# Redesigning a nanobody, replacement by replacement

The target is the cysteinyl-tRNA ligase anticodon binding domain-containing protein from Pseudomonadota.

Target sequence: MGLLTVNPDEYLQEVSQGLAVAEIDQLITARNAARTQKNWAEADRIRDVLQAQGVVLEDSATGTSWRRG

Starting nanobody, numbered sequentially along its chain: QVQLVESGGGSVQAGGSLRLSCAASGYTIDDLIVAWFRQAPGKGDERVAVIFPGIGVTNYADSVKGRFTISQDNAKNTVYLQMNSLKPEDTALYYCASRDLLAAIGGYENWGQGTQVTVSS

The two are predicted to dock like this:
Amino acid sequence: MGLLTVNPDEYLQEVSQGLAVAEIDQLITARNAARTQKNWAEADRIRDVLQAQGVVLEDSATGTSWRRG
Amino acid sequence: QVQLVESGGGSVQAGGSLRLSCAASGYTIDDLIVAWFRQAPGKGDERVAVIFPGIGVTNYADSVKGRFTISQDNAKNTVYLQMNSLKPEDTALYYCASRDLLAAIGGYENWGQGTQVTVSS
């Protein structure tokens, strides 16, 4: 047995109450797609969403990485 | 204050399909993160699907991947959960929940009343 207790916070792998890693990765993928299409407003909105959820993006010449901030 | 109203639950035989609806008011769904949770008797809550309607990002629990699809209809300010290939273990009370897309880190703040899904063998 195990009472499978799934609440939004426990779904995340980390102690953070923010987004799951898979959701962060998908949001970054959506942001990359927006940047490729030169939809800068959408790319900025996705960055703002990530930042509100405690995720800081690090853009570089080789790509985008992230960390909890 | 966001208000969420679920509908579409019911009884179905294994292998069948149902579509749940989560109608939102108070906020446009583009400003929300919306998720479906379920609770079976004797089990804890499980988030089965999530959508970021303003962005279009979705994610699913492993237990439902390939069978459930979360989607949106902005004209009706509604999020849907299409449930295909239903199994008896999908029997549960299903709840939609939301949180503000740009609010600081936290849990889901608004919850519907739940709608029962019963899948018989």

Every structure and binding outcome here is a prediction from a modeled interface, not a measurement.

## Val50 to Lys and Ala104 to Ile

The binder's Val50, in CDR2, rests against target Glu23, while Ala104, in CDR3, grazes target Ala52. What do lysine at 50 and isoleucine at 104 do to binding?

Result: They impair predicted binding, and no reliable pose emerges. Lysine could in principle pair with glutamate, but it may be too long for this spot.

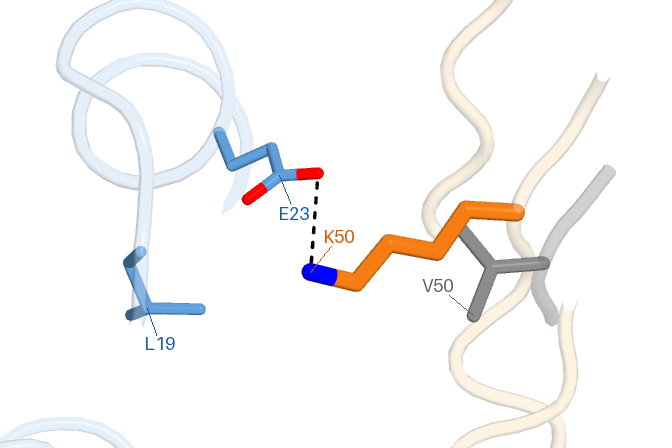
Val50 to Lys near target Leu19 and Glu23, with the old side chain gray, the new one orange and target residues blue. Dashes in these pictures mark polar contacts in a single prediction; some don't hold up in repeat predictions, and the text doesn't count them.

## Ile55 to Leu

Ile55, in CDR2, lies on a hydrophobic patch formed by target Leu27, Ile46 and Val49. With leucine here, is binding tightened or loosened?

Result: Seemingly neither, as modeled, so Ile55 stays. Leucine keeps Leu27 and Val49 but loses Ile46, and binder Phe52 slips off Leu27. The patch appears to tolerate some repacking.

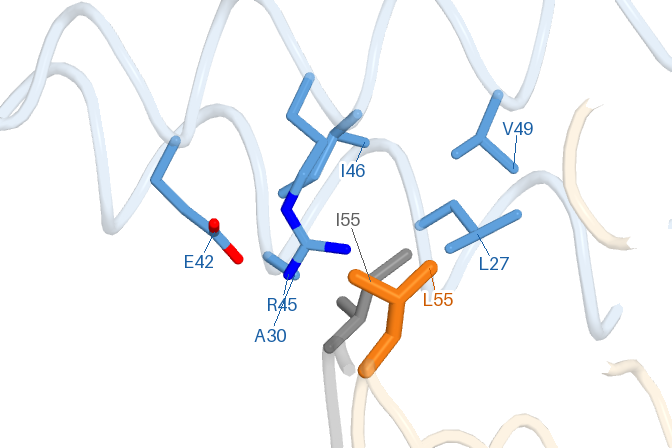
Ile55 to Leu among target Leu27, Ile46 and Val49.

## Phe52 to Asn

The ring of Phe52, in CDR2, covers target Leu19, Glu23 and Leu27. Is the asparagine variant worth pursuing?

Result: No, it is predicted to bind far worse and cannot be placed with confidence. A small polar amide probably cannot bury the two leucines as the ring does.

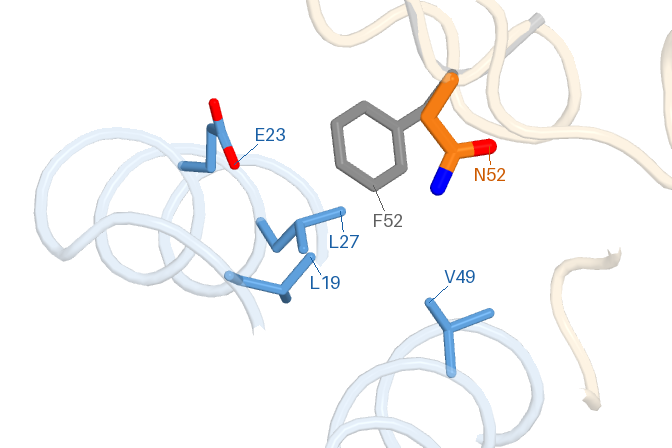
Phe52 to Asn, overlaid on the earlier pose, near target Leu19, Glu23 and Leu27.

## Leu102 to Pro, Ala103 to Tyr and Gly106 to Asn

In CDR3, Leu102 leans on target Asp48 and Val49, Ala103 makes a backbone hydrogen bond to target Gln53, and Gly106 brushes target Gln17. If we introduce proline, tyrosine and asparagine, does binding go down?

Result: Yes, predicted binding drops sharply, and the pose is uncertain. Proline may distort the loop or tyrosine may crowd the target helix, but their effects cannot be separated.

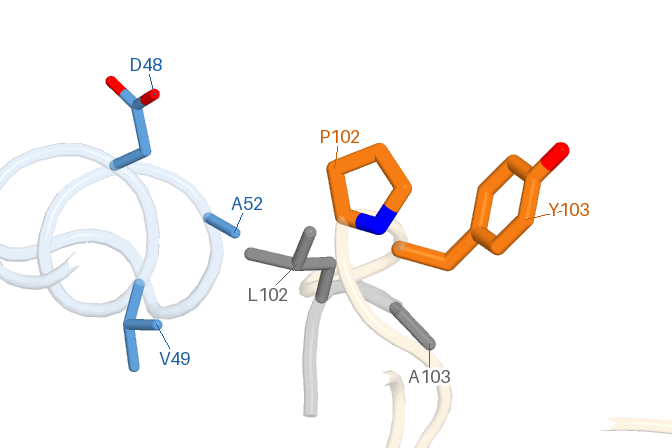
Leu102 to Pro and Ala103 to Tyr beside target Asp48, Val49 and Ala52.

## Gly54 to Arg, Leu101 to Ile and Ile105 to His

Gly54, in CDR2, makes a backbone hydrogen bond to target Arg45. In CDR3, Leu101 makes one to target Gln53 and covers Val49. Binder Ile105 touches the target's Gln17, Gln53 and Gly54 and bonds backbone to backbone with Ala52. Would these three replacements make the binder better?

Result: Probably not; it looks far worse in the model, with no dependable pose. One suspect is the new arginine, which brings bulk and like charge toward target Arg45.

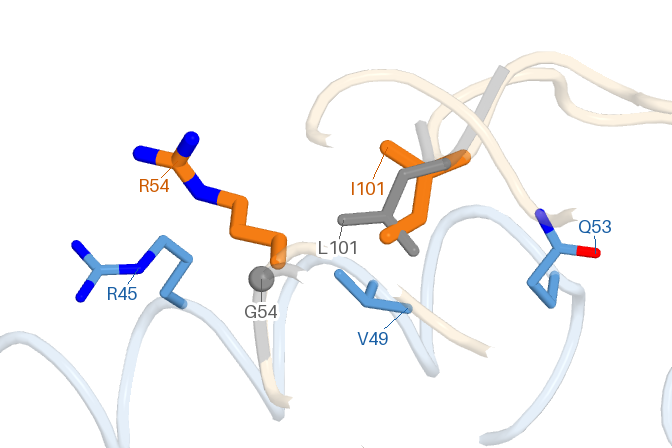
Leu101 to Ile and Gly54 to Arg near target Arg45, Val49 and Gln53.

## Ile105 to Thr and Gly107 to Lys

In CDR3, Ile105 reaches target Gln17 and the stretch from Ala52 to Gly54, whereas Gly107 has no lasting contact. How is binding affected by threonine at 105 and lysine at 107?

Result: Predicted binding hardly moves, and neither replacement is kept. Thr105 has no steady partner, and Lys107 skims target Gln13 and Ser16. Binder Leu102 leaves target Asp48, and binder Asn59 shifts its hydrogen bond from target Glu23 to Gln26. New contacts may compensate: binder Ile33 meets target Gln53, and framework Arg47 bonds to the backbone of target Val15.

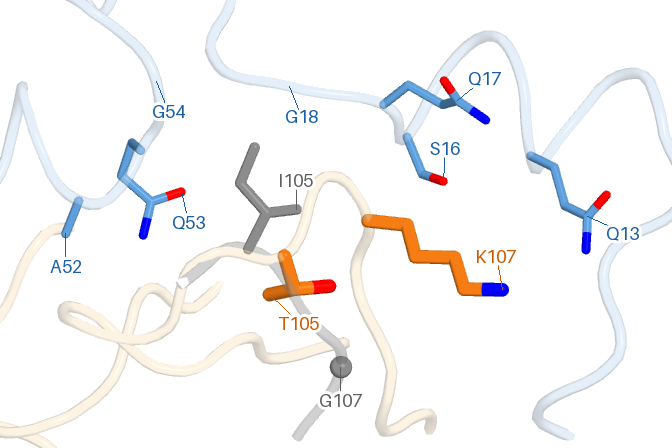
Ile105 to Thr and Gly107 to Lys with target Gln13, Ser16, Gln17 and Gln53.

## Val50 to Leu and Arg99 to Trp

Binder Val50 sits against target Glu23, and Arg99, in CDR3, hydrogen-bonds to target Gln53. What do leucine and tryptophan in their places do to binding?

Result: They weaken it in the prediction, leaving the pose unresolved. Leucine may crowd Glu23, or the rigid tryptophan may fail to reproduce arginine's bond.

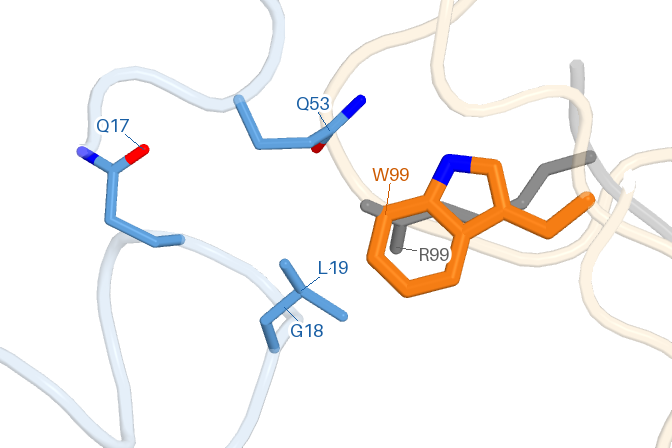
Arg99 to Trp near target Gln17, Leu19 and Gln53.

## Arg99 to Gly, Ala104 to Val and Tyr108 to Asn

Within CDR3, Arg99 bonds to target Gln53, Ala104 just reaches target Ala52, and Tyr108 has no steady target partner. With glycine, valine and asparagine here, is binding tightened or loosened?

Result: Greatly loosened, by the look of the prediction, and no trustworthy pose remains. Glycine removes a hydrogen-bonding side chain, and losing two large residues may leave the loop poorly supported.

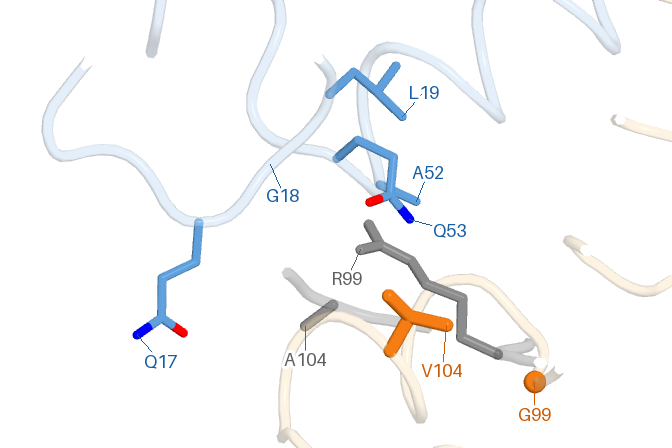
Ala104 to Val and Arg99 to Gly, overlaid on the earlier pose, near target Gln17, Ala52 and Gln53.

## Ala103 to Ser

Ala103, in CDR3, holds target Gln53 through a backbone hydrogen bond. Is the serine variant, with its added hydroxyl, worth pursuing?

Result: Yes, it is predicted to bind better and becomes the working design. Ser103 only grazes target Ala52 and Gln53, while binder Asp100 gains a backbone bond to Gln53. Binder Ile105 loses its hold on target Ala52, Gln53 and Gly54. These contacts do not readily explain the gain.

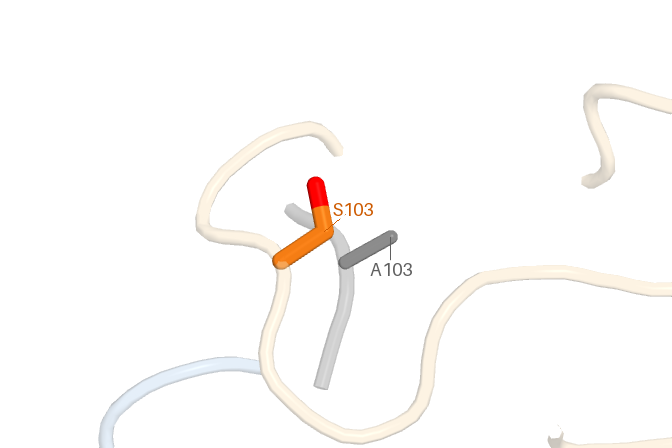
Ala103 to Ser, with no target residue near enough to draw.

## Gly54 to Leu, Leu101 to Trp and Ser103 to Ile

Binder Gly54 and Leu101 make backbone bonds to target Arg45 and Gln53 respectively. Leu101 also covers target Val49, and binder Ser103 skims target Ala52 and Gln53. If we put larger hydrophobic residues at all three positions, does binding go down?

Result: Yes, computed binding falls steeply, with no convincing pose. There may be too little room along the target helix for so much bulk.

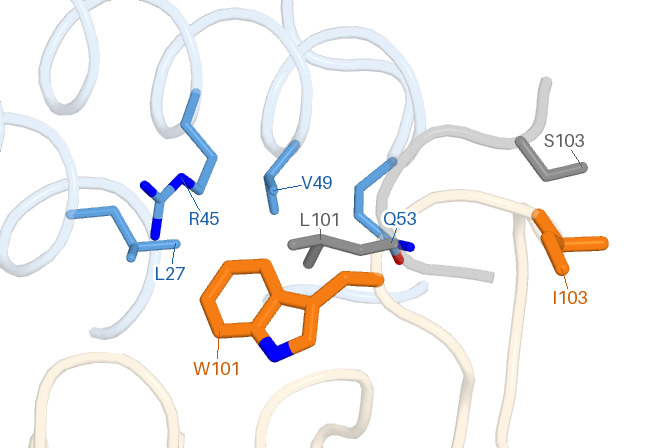
Leu101 to Trp and Ser103 to Ile near target Arg45, Val49 and Gln53.

## Gly54 to Asp, Thr58 to Gln and Leu101 to Gly

In CDR2, Gly54 and Thr58 make backbone bonds to target Arg45 and Gln26, while Leu101, in CDR3, engages target Val49 and Gln53. Would aspartate, glutamine and glycine make the binder better?

Result: Probably not; predicted binding is far worse and the placement unclear. Aspartate might attract Arg45, but position 54 may need glycine's small size or flexibility, and Gly101 has no side chain to cover Val49.

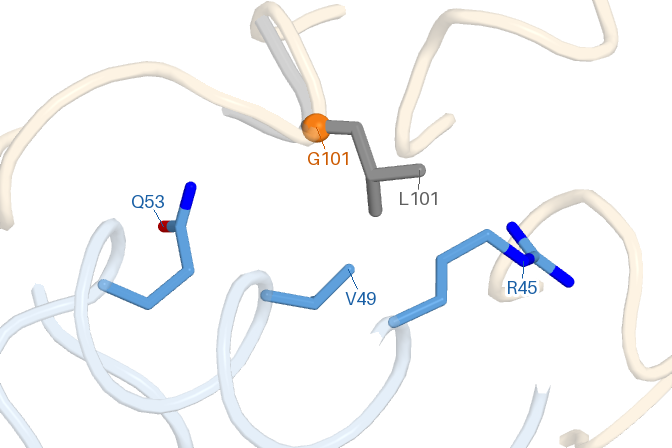
Leu101 to Gly, overlaid on the earlier pose, with target Arg45, Val49 and Gln53.

## Val57 to His and Asn59 to Met

In CDR2, Val57 nestles against target Gln26 and Leu27, and Asn59 touches and hydrogen-bonds to target Glu23. How is binding affected by histidine at 57 and methionine at 59?

Result: Very negatively, according to the model, which finds no settled pose. Methionine cannot supply the amide's hydrogen bond, and the larger, more polar histidine may suit Leu27 poorly.

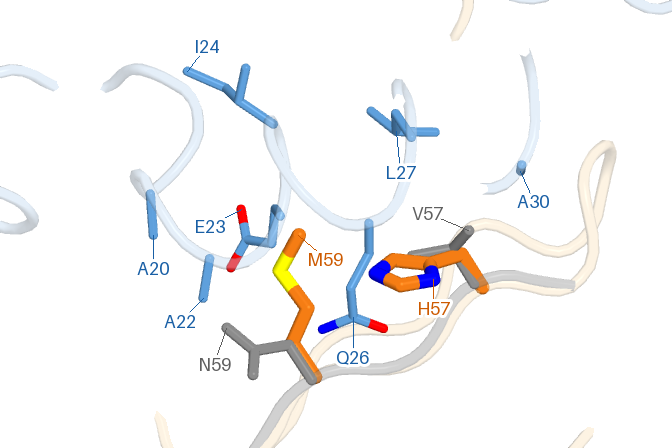
Asn59 to Met and Val57 to His, overlaid on the earlier pose, near target Glu23, Gln26 and Leu27.

## Arg99 to Lys and Leu101 to Glu

In CDR3, Arg99 and the backbone of Leu101 both bond to target Gln53, and the leucine lies on target Val49. What do lysine at 99 and glutamate at 101 do to binding?

Result: They enhance predicted binding, and both join the working design. Those contacts survive, and Glu101 adds a salt bridge to target Arg45. Binder Phe52 now reaches Val49, while binder Asp100 loses its bond to Gln53. The salt bridge is a plausible cause, since glutamate's methylene groups can still cover Val49, though lysine may contribute too.

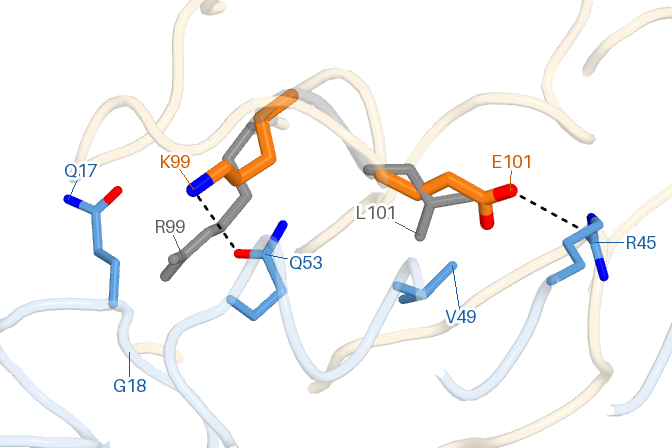
Leu101 to Glu and Arg99 to Lys with target Arg45, Val49 and Gln53.

## Ile55 to Thr, Ala104 to Arg and Gly106 to Pro

Binder Ile55 covers target Leu27, Ile46 and Val49. In CDR3, Ala104 grazes target Ala52, and Gly106 now has no steady contact. With threonine, arginine and proline here, is binding tightened or loosened?

Result: Tightened, by the look of the model, and all three are carried forward. Thr55 fits against target Leu27, Ala30 and Ile46, Arg104 lies on Ala52, and Pro106 brushes target Gln17. Binder Phe52 leaves Val49, and binder Gly54 loses its bond to target Arg45. Fuller contact with Ala52 or a stiffer loop may outweigh those losses, but no replacement can be singled out.

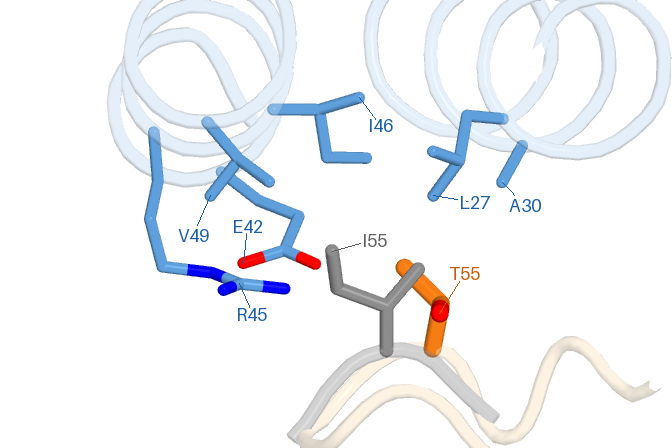
Ile55 to Thr among target Leu27, Ala30, Ile46 and Val49.

## Ser103 to Ala

In the current working design, Ser103 makes a backbone hydrogen bond to target Gln53. Is a return to alanine worth pursuing?

Result: Not for predicted binding, which is about unchanged, so serine stays. Alanine makes the same backbone bond. Serine's earlier advantage may have depended on its CDR3 neighbors, several of which have since changed.

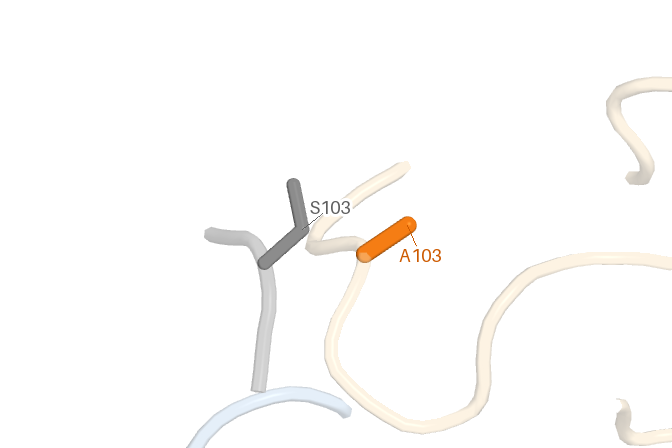
Ser103 to Ala, with no target residue close enough to show.

## Gly107 to Ser

Gly107, in CDR3, now lightly touches target Ser16 and Gln17. If we introduce serine, does binding go down?

Result: Yes, it is predicted to drop. Ser107 makes no lasting target contact. Next to binder Pro106, glycine may allow a backbone turn that serine disfavors.

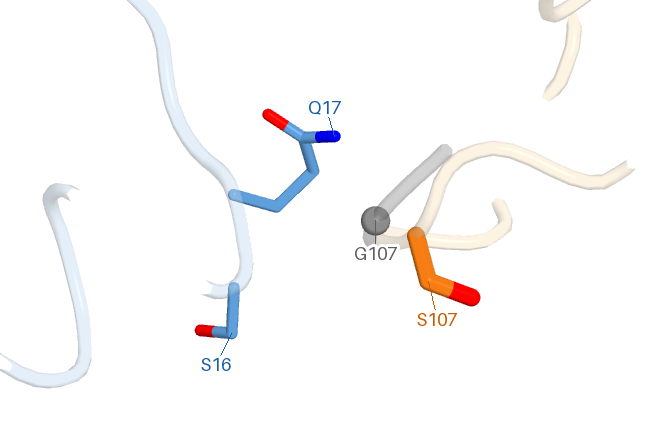
Gly107 to Ser beside target Ser16 and Gln17.

## Val50 to Trp

Val50, in CDR2, still rests on target Glu23. Would tryptophan's broad ring make the binder better?

Result: Probably not; modeled binding is far worse, with no credible pose. This single replacement suggests that space is limited, which also fits the earlier variants carrying lysine or leucine here.

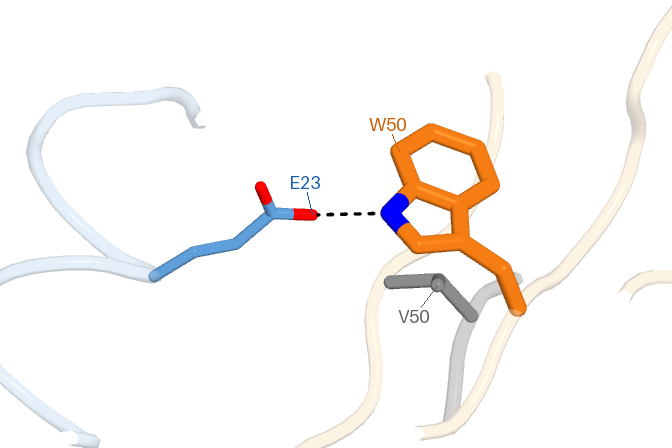
Val50 to Trp beside target Glu23.

## Ile33 to Arg and Asp100 to Trp

Ile33, in CDR1, presses on target Gln53, which Asp100, in CDR3, only just reaches. How is binding affected by arginine at 33 and tryptophan at 100?

Result: Very negatively in the prediction, and the binder's position is uncertain. Both side chains grow and may crowd the loops around Gln53.

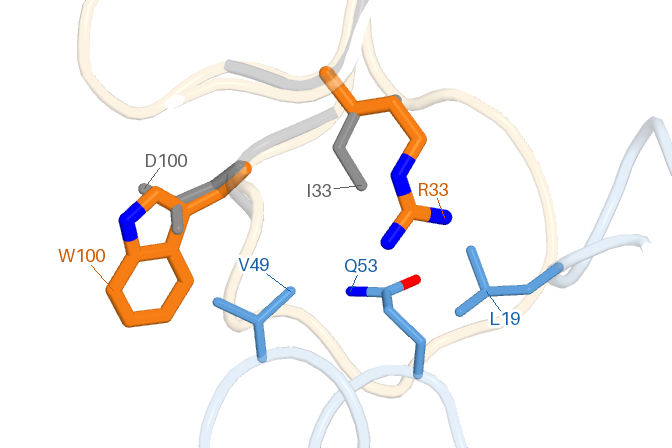
Ile33 to Arg and Asp100 to Trp, overlaid on the earlier pose, near target Leu19, Val49 and Gln53.

## Asp100 to Asn, Glu101 to Trp and Leu102 to Asp

In CDR3, Asp100 skims target Gln53, Glu101 engages target Arg45, Val49 and Gln53, and Leu102 leans on target Asp48 and Val49. What do asparagine, tryptophan and aspartate here do to binding?

Result: They severely impair predicted binding, and no clear pose is found. Tryptophan cannot form the salt bridge, and Asp102 would put a negative charge beside target Asp48. Either could account for the loss.

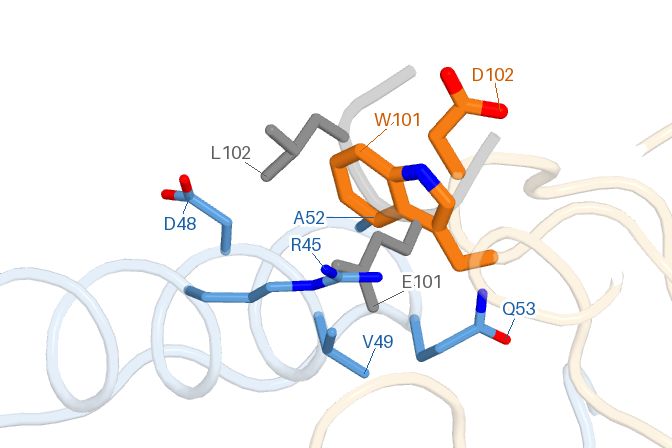
Glu101 to Trp and Leu102 to Asp near target Arg45, Asp48 and Val49.

## The resulting design

The best design overall carries Ile55 to Thr, Arg99 to Lys, Leu101 to Glu, Ala103 to Ser, Ala104 to Arg and Gly106 to Pro. It is predicted to bind far better than the starting nanobody, and its interface is modeled with confidence.

Final sequence: QVQLVESGGGSVQAGGSLRLSCAASGYTIDDLIVAWFRQAPGKGDERVAVIFPGTGVTNYADSVKGRFTISQDNAKNTVYLQMNSLKPEDTALYYCASKDELSRIPGYENWGQGTQVTVSS

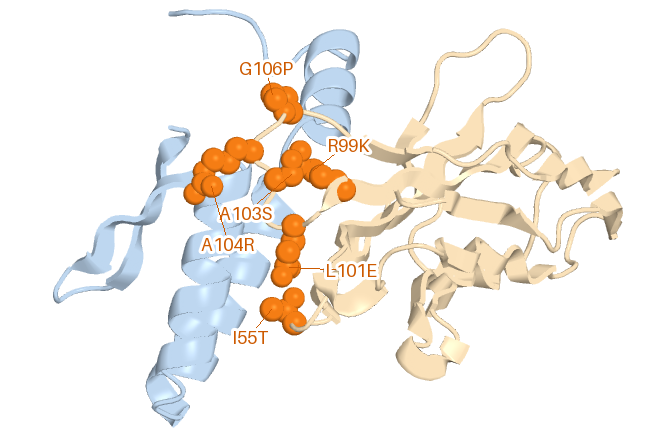
The whole final complex, with the target pale blue, the binder pale orange and side chains that differ from the start as orange spheres.

## What does this target want from a binder?

Around target Leu19, Glu23, Gln26 and Leu27, the predictions favor an aromatic ring among compact side chains. Single replacements make the clearest case for binder Phe52 and a small Val50. Binder position 55 is more forgiving, accepting isoleucine, leucine and, alongside other replacements, threonine. The binder's Val57 and the backbone of Thr58 complete this patch, while its Arg47 and Asn59 offer target Glu23 a salt bridge and a hydrogen bond.

Along the target helix from Arg45 to Gln53, the predictions favor an acidic residue at binder 101 facing Arg45 and a hydrophobic one at 102 over Val49. Target Gln53 is surrounded by binder Ile33, a long basic side chain at 99, and backbone bonds from 101 and a small residue at 103. Farther along CDR3, the favored design rests Arg104 on target Ala52 and Tyr108 on target Ser16, with Pro106 and Gly107 between them.

The predictions argue against bulk at binder 50, a small polar residue at 52 and serine at 107. Less certainly, because these replacements come in groups, they also disfavor giving up Gly54, Val57 or Asn59, bulky residues at 33 or 103, tryptophan at 99 to 101, glycine at 99 or 101, and proline or aspartate at 102.